The starting design is a 124-residue nanobody set against a Thoeris anti-defense Tad2 family protein from an unclassified Blautia. The target sequence may represent just one domain of that protein.

Target: MNIYNAVKQALQEKKVMYRREVAELLGCNIAVVIKPTNSYGCCVIETVRRMEGKWVVEKAGTLWNPTADDLQAEDWTSLE

Starting nanobody: QVKLEESGGGLVQAGGSLRLSCAASERISGLFAMAWFRQAPGAEREFVAVISWEVGNTYYADSVKGRFTISRDNAKVTVYLQMNNLKREDTAVYFCAVLVGYRGYRRPENYDYWGQGTQVTVSS

A model of the two together, with the target as the first chain:
């Protein structure tokens, strides 16, 4: 989905979003996710690791700086 | 200053093989993946193969899947492309590239560092 629909869905469902191409390179046990939010002046990016069936924050979230490609991408996906 | 140097290109008959190498001049902070792209005369630069640096996951363009193999040597900051069963349509300048940070791997504009390219020519 495009970034507009990914953000809209993530806010409505209280989920995070990620790029499928990035997830392919990271594999199934690590994800780099975007938390769309209005609270920090920008969205938050963080690294999560799958541990015992749960996603656990491995690296504290930081402020996300999207690239032009991120804004135009069609491979945005939701993560629960 | 990071420099990428490709080697291993040349002239080869159809059905033949070549192995390309690309070495970075120094370690690259935030190196996420290295990739090969190619550009035939009059065409846009197209994705060939990518390998994620830490994990070692590989992905290929459909046109080369099963014939080409990307690999890496982390210690040497070097990526390789083994090209088997070469075809005339594989004729192109091959470029290695470095992806820094968590970005999509298919678009050439996402890559931070590029080699100068090495010519591969496949004759009949």

Residues are numbered sequentially along each chain, with no antibody numbering scheme. Every structure and binding outcome here is a computed prediction, with no experimental measurement behind it.

All three binder loops gather around the target helix that carries E21, V22, E24 and L25. From CDR1, F32 lies against target V22, L25 and L26. From CDR2, V50, S52 and Y59 touch target L25, while S52 hydrogen bonds to its backbone and N57 and Y59 to the backbone of target E24.

In CDR3, Y102 covers target V22, L26 and V32. Y105 rests along the helix and hydrogen bonds to target E24, and the backbones of Y105 and R106 both bond to target E21. Farther along, binder R107 forms a salt bridge with target D69, and N110 hydrogen bonds to the same residue. Each step makes one or more swaps in the running best, beginning with this design.

## Step 1: F32L, S52E, Y102R and Y105H

Set against the starting design, the variant with F32L, S52E, Y102R and Y105H is predicted to bind far more weakly. It has no reliable placement on the target, so only the old contacts offer clues. The swaps shrink F32 and Y105, both of which lean on the helix, and introduce charges beside target L25 and the hydrophobic V22, L26 and V32 patch. Any of these could be costly, and the starting design stays.

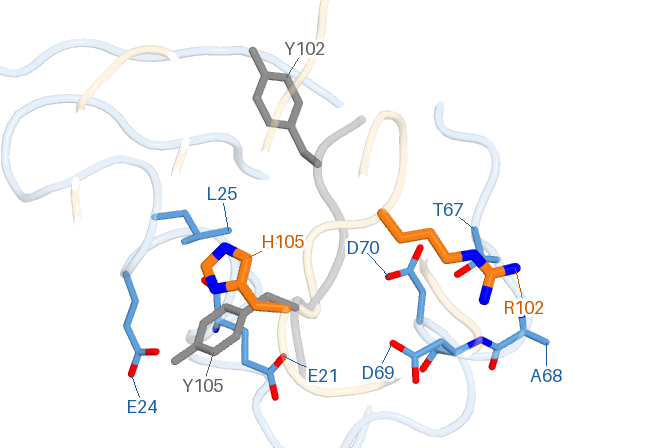
Y102R and Y105H are laid onto the earlier pose near target E21, E24, L25 and D69, with old side chains gray, new ones orange and target residues blue. These views use one predicted model apiece and draw its polar contacts as dashes; the text counts only contacts that most of the models share.

## Step 2: G56D

With G56D, the predicted affinity rises. Neither glycine nor aspartate at this CDR2 position keeps a lasting contact with the target, so the contacts do not explain the gain. An effect on loop shape is possible, but that is a guess. D56 is carried forward.

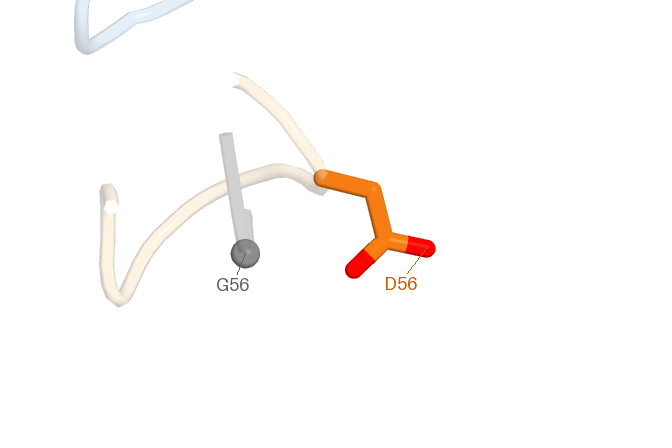
G56D is shown with no target residue near enough to draw.

## Step 3: N57H, Y102F, R103H and Y105F

Checked in silico, the combination of N57H, Y102F, R103H and Y105F looks like an upgrade. Binder H57 trades the asparagine's backbone hydrogen bond for contact with target L25, L26 and G27. Where R103 only grazed target V22, H103 sits against T67 and hydrogen bonds to D70. F102 keeps target V22 and V32 but lets go of L26.

F105 lacks the hydroxyl that bonded to target E24. Binder Y59 also leaves the helix, while R106 gains salt bridges with target E21 and E24, a good match of charges. No single swap can take the credit, and all four enter the running best.

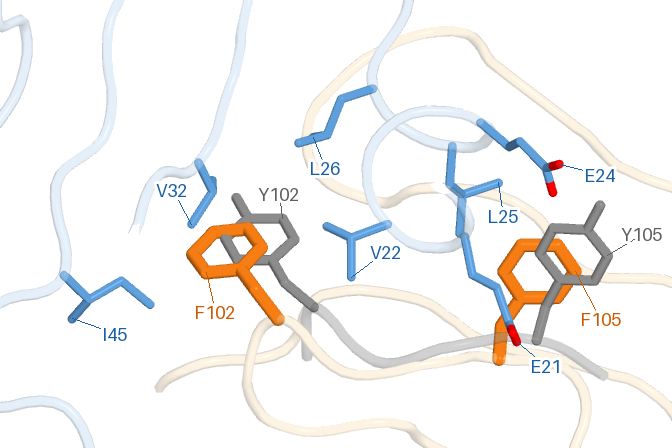
Y105F and Y102F appear with target E21, V22, E24, L25, L26, V32 and I45.

## Step 4: V50F

In the model, V50F should lower affinity sharply. The valine in CDR2 touches target L25, and with phenylalanine there the complex no longer settles into a dependable arrangement. Both side chains are hydrophobic, so size is the likely problem: binder F32, S52 and F105 already surround that leucine. V50 stays.

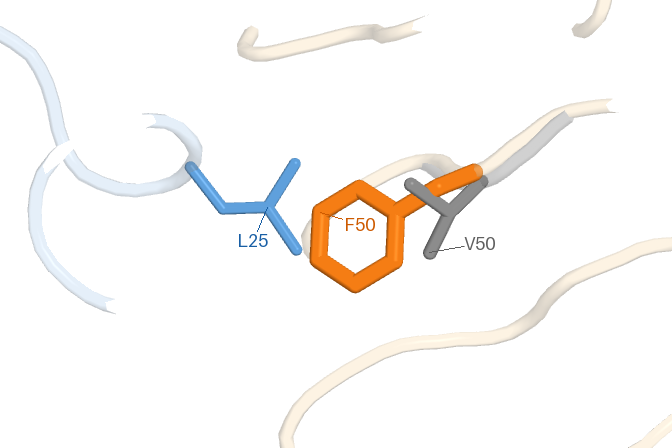
V50F is laid onto the earlier design's pose beside target L25.

## Step 5: F105Y

The predicted effect of F105Y on binding is unfavorable. Restoring the hydroxyl brings back the hydrogen bond to target E24, and binder Y59 returns to the helix. However, binder H57 loses target L25 and G27, and binder E54 loses target L26.

A new hydrogen bond need not be a net gain, since both partners must give up water and their neighbors may have to shift. Here the loosening elsewhere in CDR2 may outweigh it. F105 is kept.

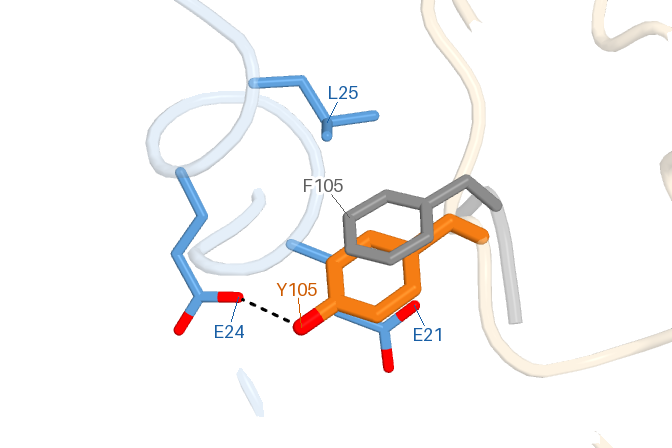
F105Y is shown beside target E21, E24 and L25.

## Step 6: H103Y and G104Y

As for H103Y with G104Y, the binder is expected to hold the target far more loosely. No convincing complex emerges. The pair replaces the histidine that bonds to target D70 and puts a large ring where glycine lies just within reach of target R19, E21, V22 and D69. Crowding is plausible, though the two effects cannot be separated. Neither swap is kept.

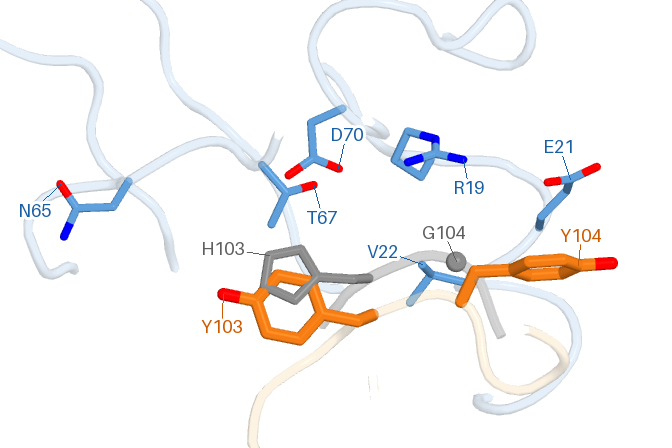
H103Y and G104Y are drawn with target R19, E21, V22, N65, T67 and D70.

## Step 7: G104K

Compared with the running best, the G104K variant is predicted to bind much more weakly. Lysine might seem suited to the nearby target E21 and D69, yet the model cannot place this binder with any certainty. Because the swap comes alone, it shows that position 104 is sensitive. There may be little room for a side chain, or CDR3 may need a backbone shape that glycine adopts most easily. G104 remains.

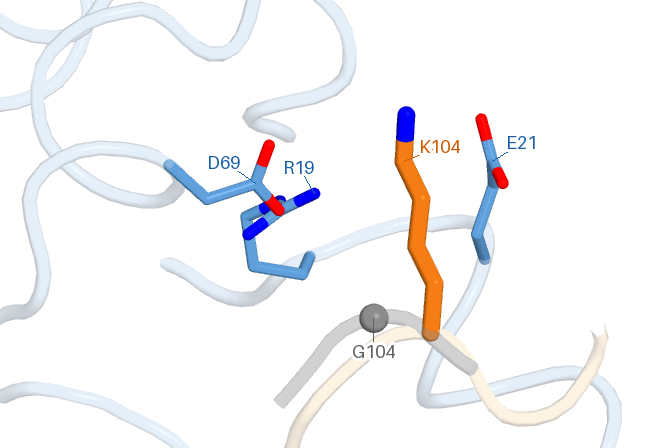
G104K appears near target R19, E21 and D69.

## Step 8: V55R

With V55R, the computed affinity falls. Valine at this CDR2 position touches target L26 and I30. Arginine keeps I30 and makes a salt bridge with target E58, but it gives up L26 and brings its positive charge close to target R49. Binder E54 loses target L26 as well. Repulsion and lost hydrophobic contact probably outweigh the salt bridge, and the swap is dropped.

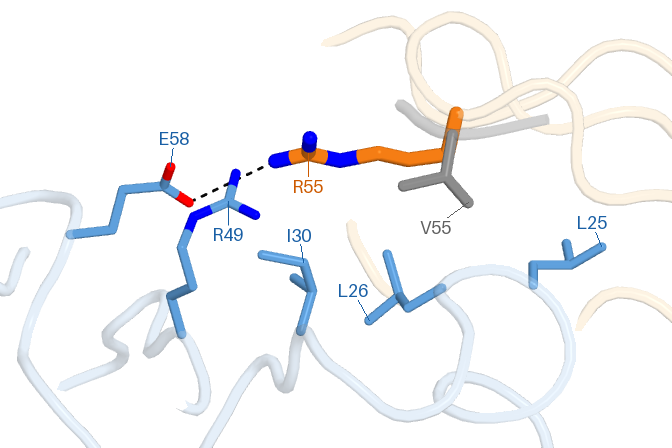
V55R is shown among target L25, L26, I30, R49 and E58.

## Step 9: A33V and S52K

Modelled together, A33V and S52K look like a major downgrade. The variant finds no trustworthy position on the target. Binder A33 only brushes target L25 and S52 lies directly against it, so both swaps add bulk near the same leucine, and one adds a charge. This is consistent with the crowding suspected for V50F, although either swap could be responsible. Both are discarded.

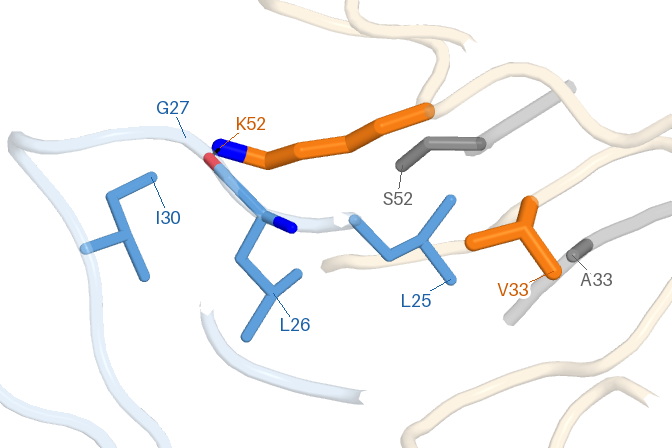
S52K and A33V are drawn beside target L25, L26, G27 and I30.

## Step 10: F32W, S52N, H103R and G104S

In silico, the set F32W, S52N, H103R and G104S should reduce affinity greatly. The predicted complex is too uncertain to read new contacts from. The swaps enlarge two binder residues next to target L25, remove the histidine that bonds to target D70, and give position 104 a side chain. Even modest growth might strain these sites, but the blame cannot be assigned. The running best is unchanged.

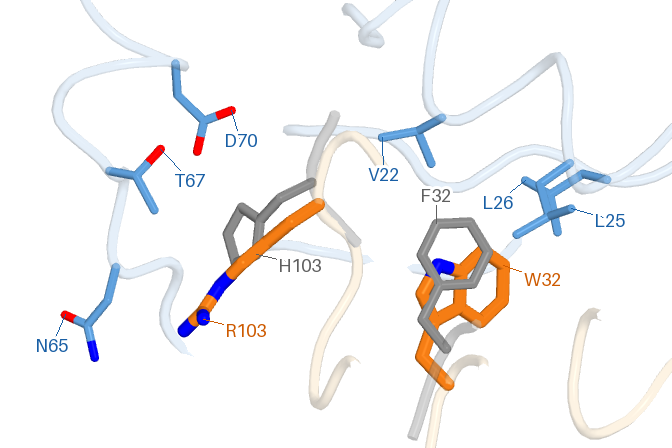
F32W and H103R appear with target V22, L25, L26, N65, T67 and D70.

## Step 11: V55Y and G104N

Together, V55Y and G104N have an unfavorable predicted effect on binding. Binder Y55 keeps the valine's contacts with target L26 and I30 and adds a hydrogen bond to target E58. Binder E54 leaves target L26 for a salt bridge with K59, though it also comes near the like-charged E58.

Binder N104 hydrogen bonds to target E21, while the backbones of F105 and R106 lose their bonds to that glutamate. The asparagine may be displacing a better interaction, but this pair alone cannot establish that. Neither swap is carried forward.

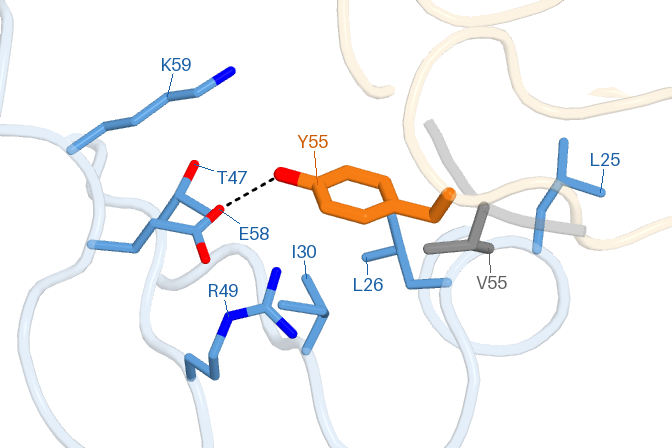
V55Y is shown with target L26, I30, R49, E58 and K59.

## Step 12: V55Y and F102Y

Given V55Y and F102Y, the binder is predicted to grip the target more tightly. Y55 again covers target L26 and I30 and bonds to E58, and binder E54 again exchanges target L26 for the K59 salt bridge. Y102 retains target V22 and V32, extends to I45 and hydrogen bonds to K59.

Each tyrosine sets its ring on hydrophobic surface and offers its hydroxyl to a charged neighbor. The contrast with step 11 points toward G104N as the liability there, although V55Y has not been tested alone. Both swaps join the running best, returning position 102 to its original residue.

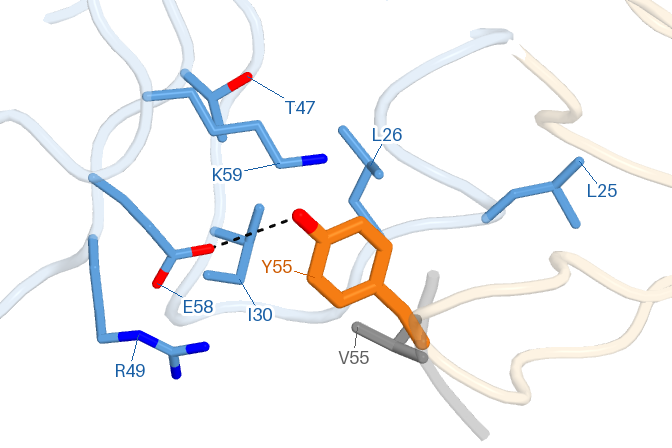
V55Y is drawn against target L25, L26, I30, E58 and K59.

## Step 13: F105W

The F105W variant and the running best are predicted to bind about equally well. Tryptophan keeps the phenylalanine's contacts with target E21, E24 and L25, along with the backbone bond to E21, and adds a hydrogen bond to that residue's own backbone. The site appears to accept a larger aromatic ring without rewarding it. F105 stays.

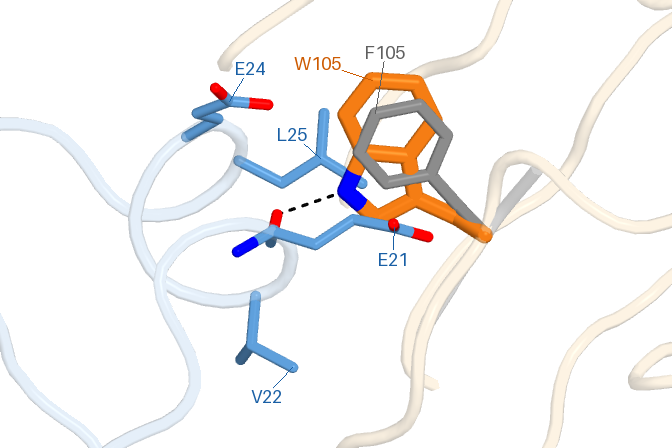
F105W is shown along target E21, V22, E24 and L25.

## Step 14: Y59D and Y102W

With Y59D and Y102W, the modelled affinity drops. Binder Y59 only skims target E24 and L25, but aspartate there places a negative charge near E24. W102 touches target V22, L26 and V32 while giving up I45 and the hydrogen bond to K59. Binder Y55 also loses its bond to target E58. Repulsion and lost hydrogen bonds could each contribute, and both tyrosines are retained.

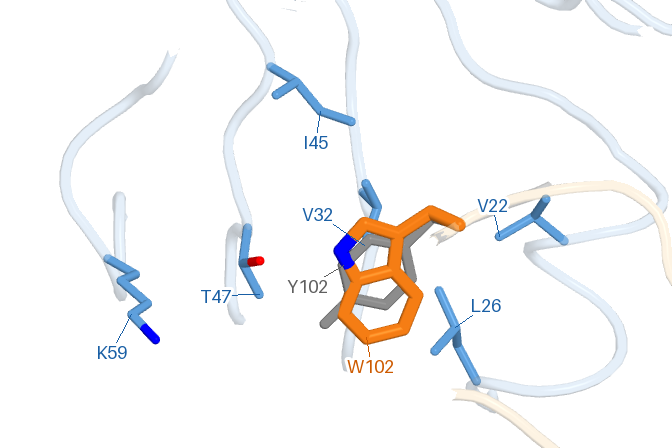
Y102W appears among target V22, L26, V32, I45 and K59.

## Step 15: F105N

Checked computationally, F105N looks like a downgrade. Asparagine keeps the backbone bond to target E21, adds a bond to that residue's backbone and still touches L25, but it no longer lies along E21 and E24. Binder R106 loses its salt bridge with target E21, and Y55 its bond to target E58.

Binder Y102 gains contact with target I34 and bonds to the backbones of R19 and V32, evidently without making up the difference. A broad ring at 105 seems to support the interface better than a small polar group, so F105 remains.

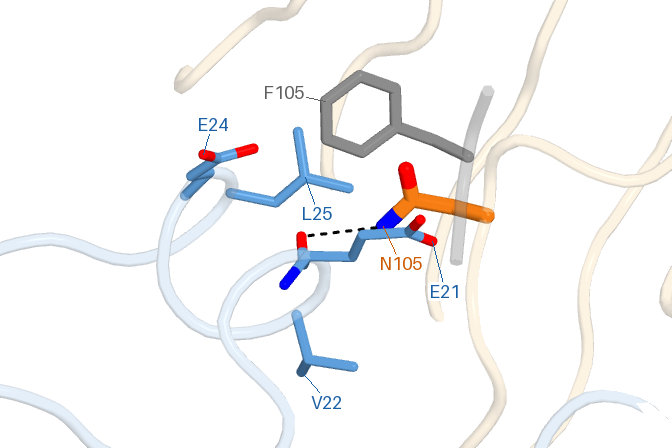
F105N is drawn next to target E21, V22, E24 and L25.

## Step 16: F105Y

Tried on the current running best, F105Y should again lower the predicted affinity. The hydroxyl bonds to target E24 as in step 5, and binder Y59 moves against that glutamate, but this time binder Y55 loses its bond to target E58. In both backgrounds, the added bond comes with losses in CDR2, suggesting that it shifts how the binder sits. F105 is kept.

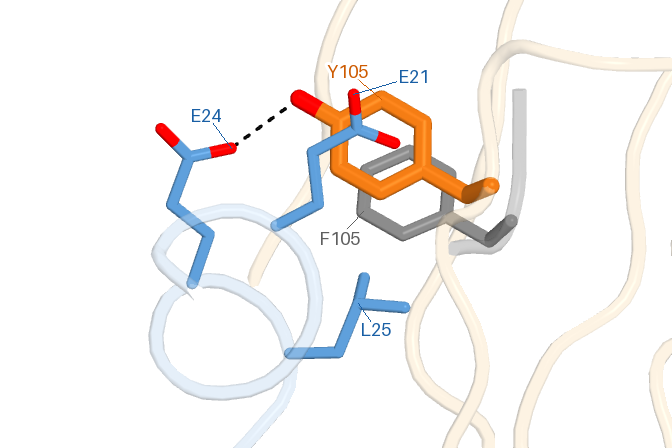
F105Y is shown with target E21, E24 and L25.

## Step 17: H57L and Y59H

With H57L and Y59H in place, the binder is expected to hold the target more loosely. L57 keeps target L25 and L26 but misses G27, which the histidine reaches. H59 only grazes target E24, and binder Y55 once more loses its bond to target E58. Small losses across CDR2 may add up, though neither swap is isolated. Both are dropped.

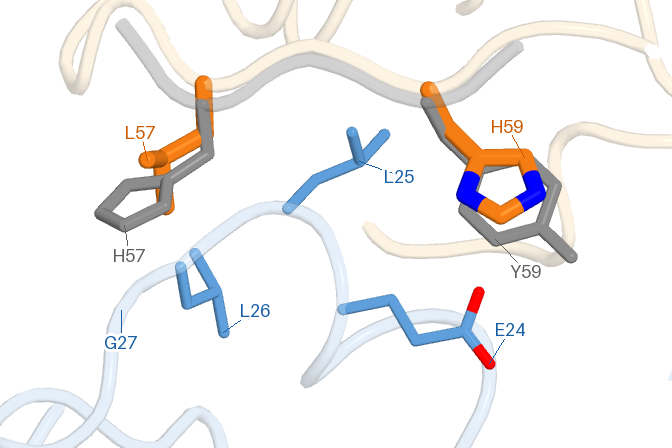
H57L and Y59H appear beside target E24, L25, L26 and G27.

## The overall best design

The best design comes from step 12. It is predicted to bind far better than the start, and its interface is modelled with confidence. It carries V55Y, G56D, N57H, R103H and Y105F.

Final nanobody: QVKLEESGGGLVQAGGSLRLSCAASERISGLFAMAWFRQAPGAEREFVAVISWEYDHTYYADSVKGRFTISRDNAKVTVYLQMNNLKREDTAVYFCAVLVGYHGFRRPENYDYWGQGTQVTVSS

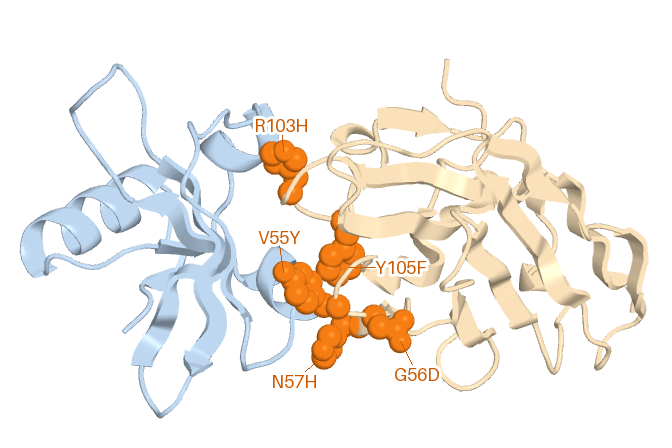
The whole final complex shows the target in pale blue, the binder in pale orange and the side chains that differ from the start as orange spheres.

## What this target wants from a binder

The predictions favor a close fit around target V22, L25 and L26, supplied by binder F32, V50, a small S52 and H57. Every variant that enlarges position 32, 33, 50 or 52 fares far worse, though only V50F is tested alone.

Along the helix, they favor phenylalanine at binder position 105, with tryptophan about equal and tyrosine or asparagine worse. Position 104 is best left as glycine, which preserves the bonds from the F105 and R106 backbones to target E21.

Around this core, the favored design matches the target's charges. Binder R106 pairs with target E21 and E24, R107 and N110 with D69, H103 with D70, and E54 with K59. Tyrosines at 55 and 102, favored as a pair, cover hydrophobic surface while bonding to target E58 and K59. D56 also helps in the model, for reasons the contacts do not reveal.

The predictions argue against a positive charge at 55 near target R49, and possibly a negative one at 59 near target E24. They also discourage gaining a new polar contact at the expense of the surrounding fit.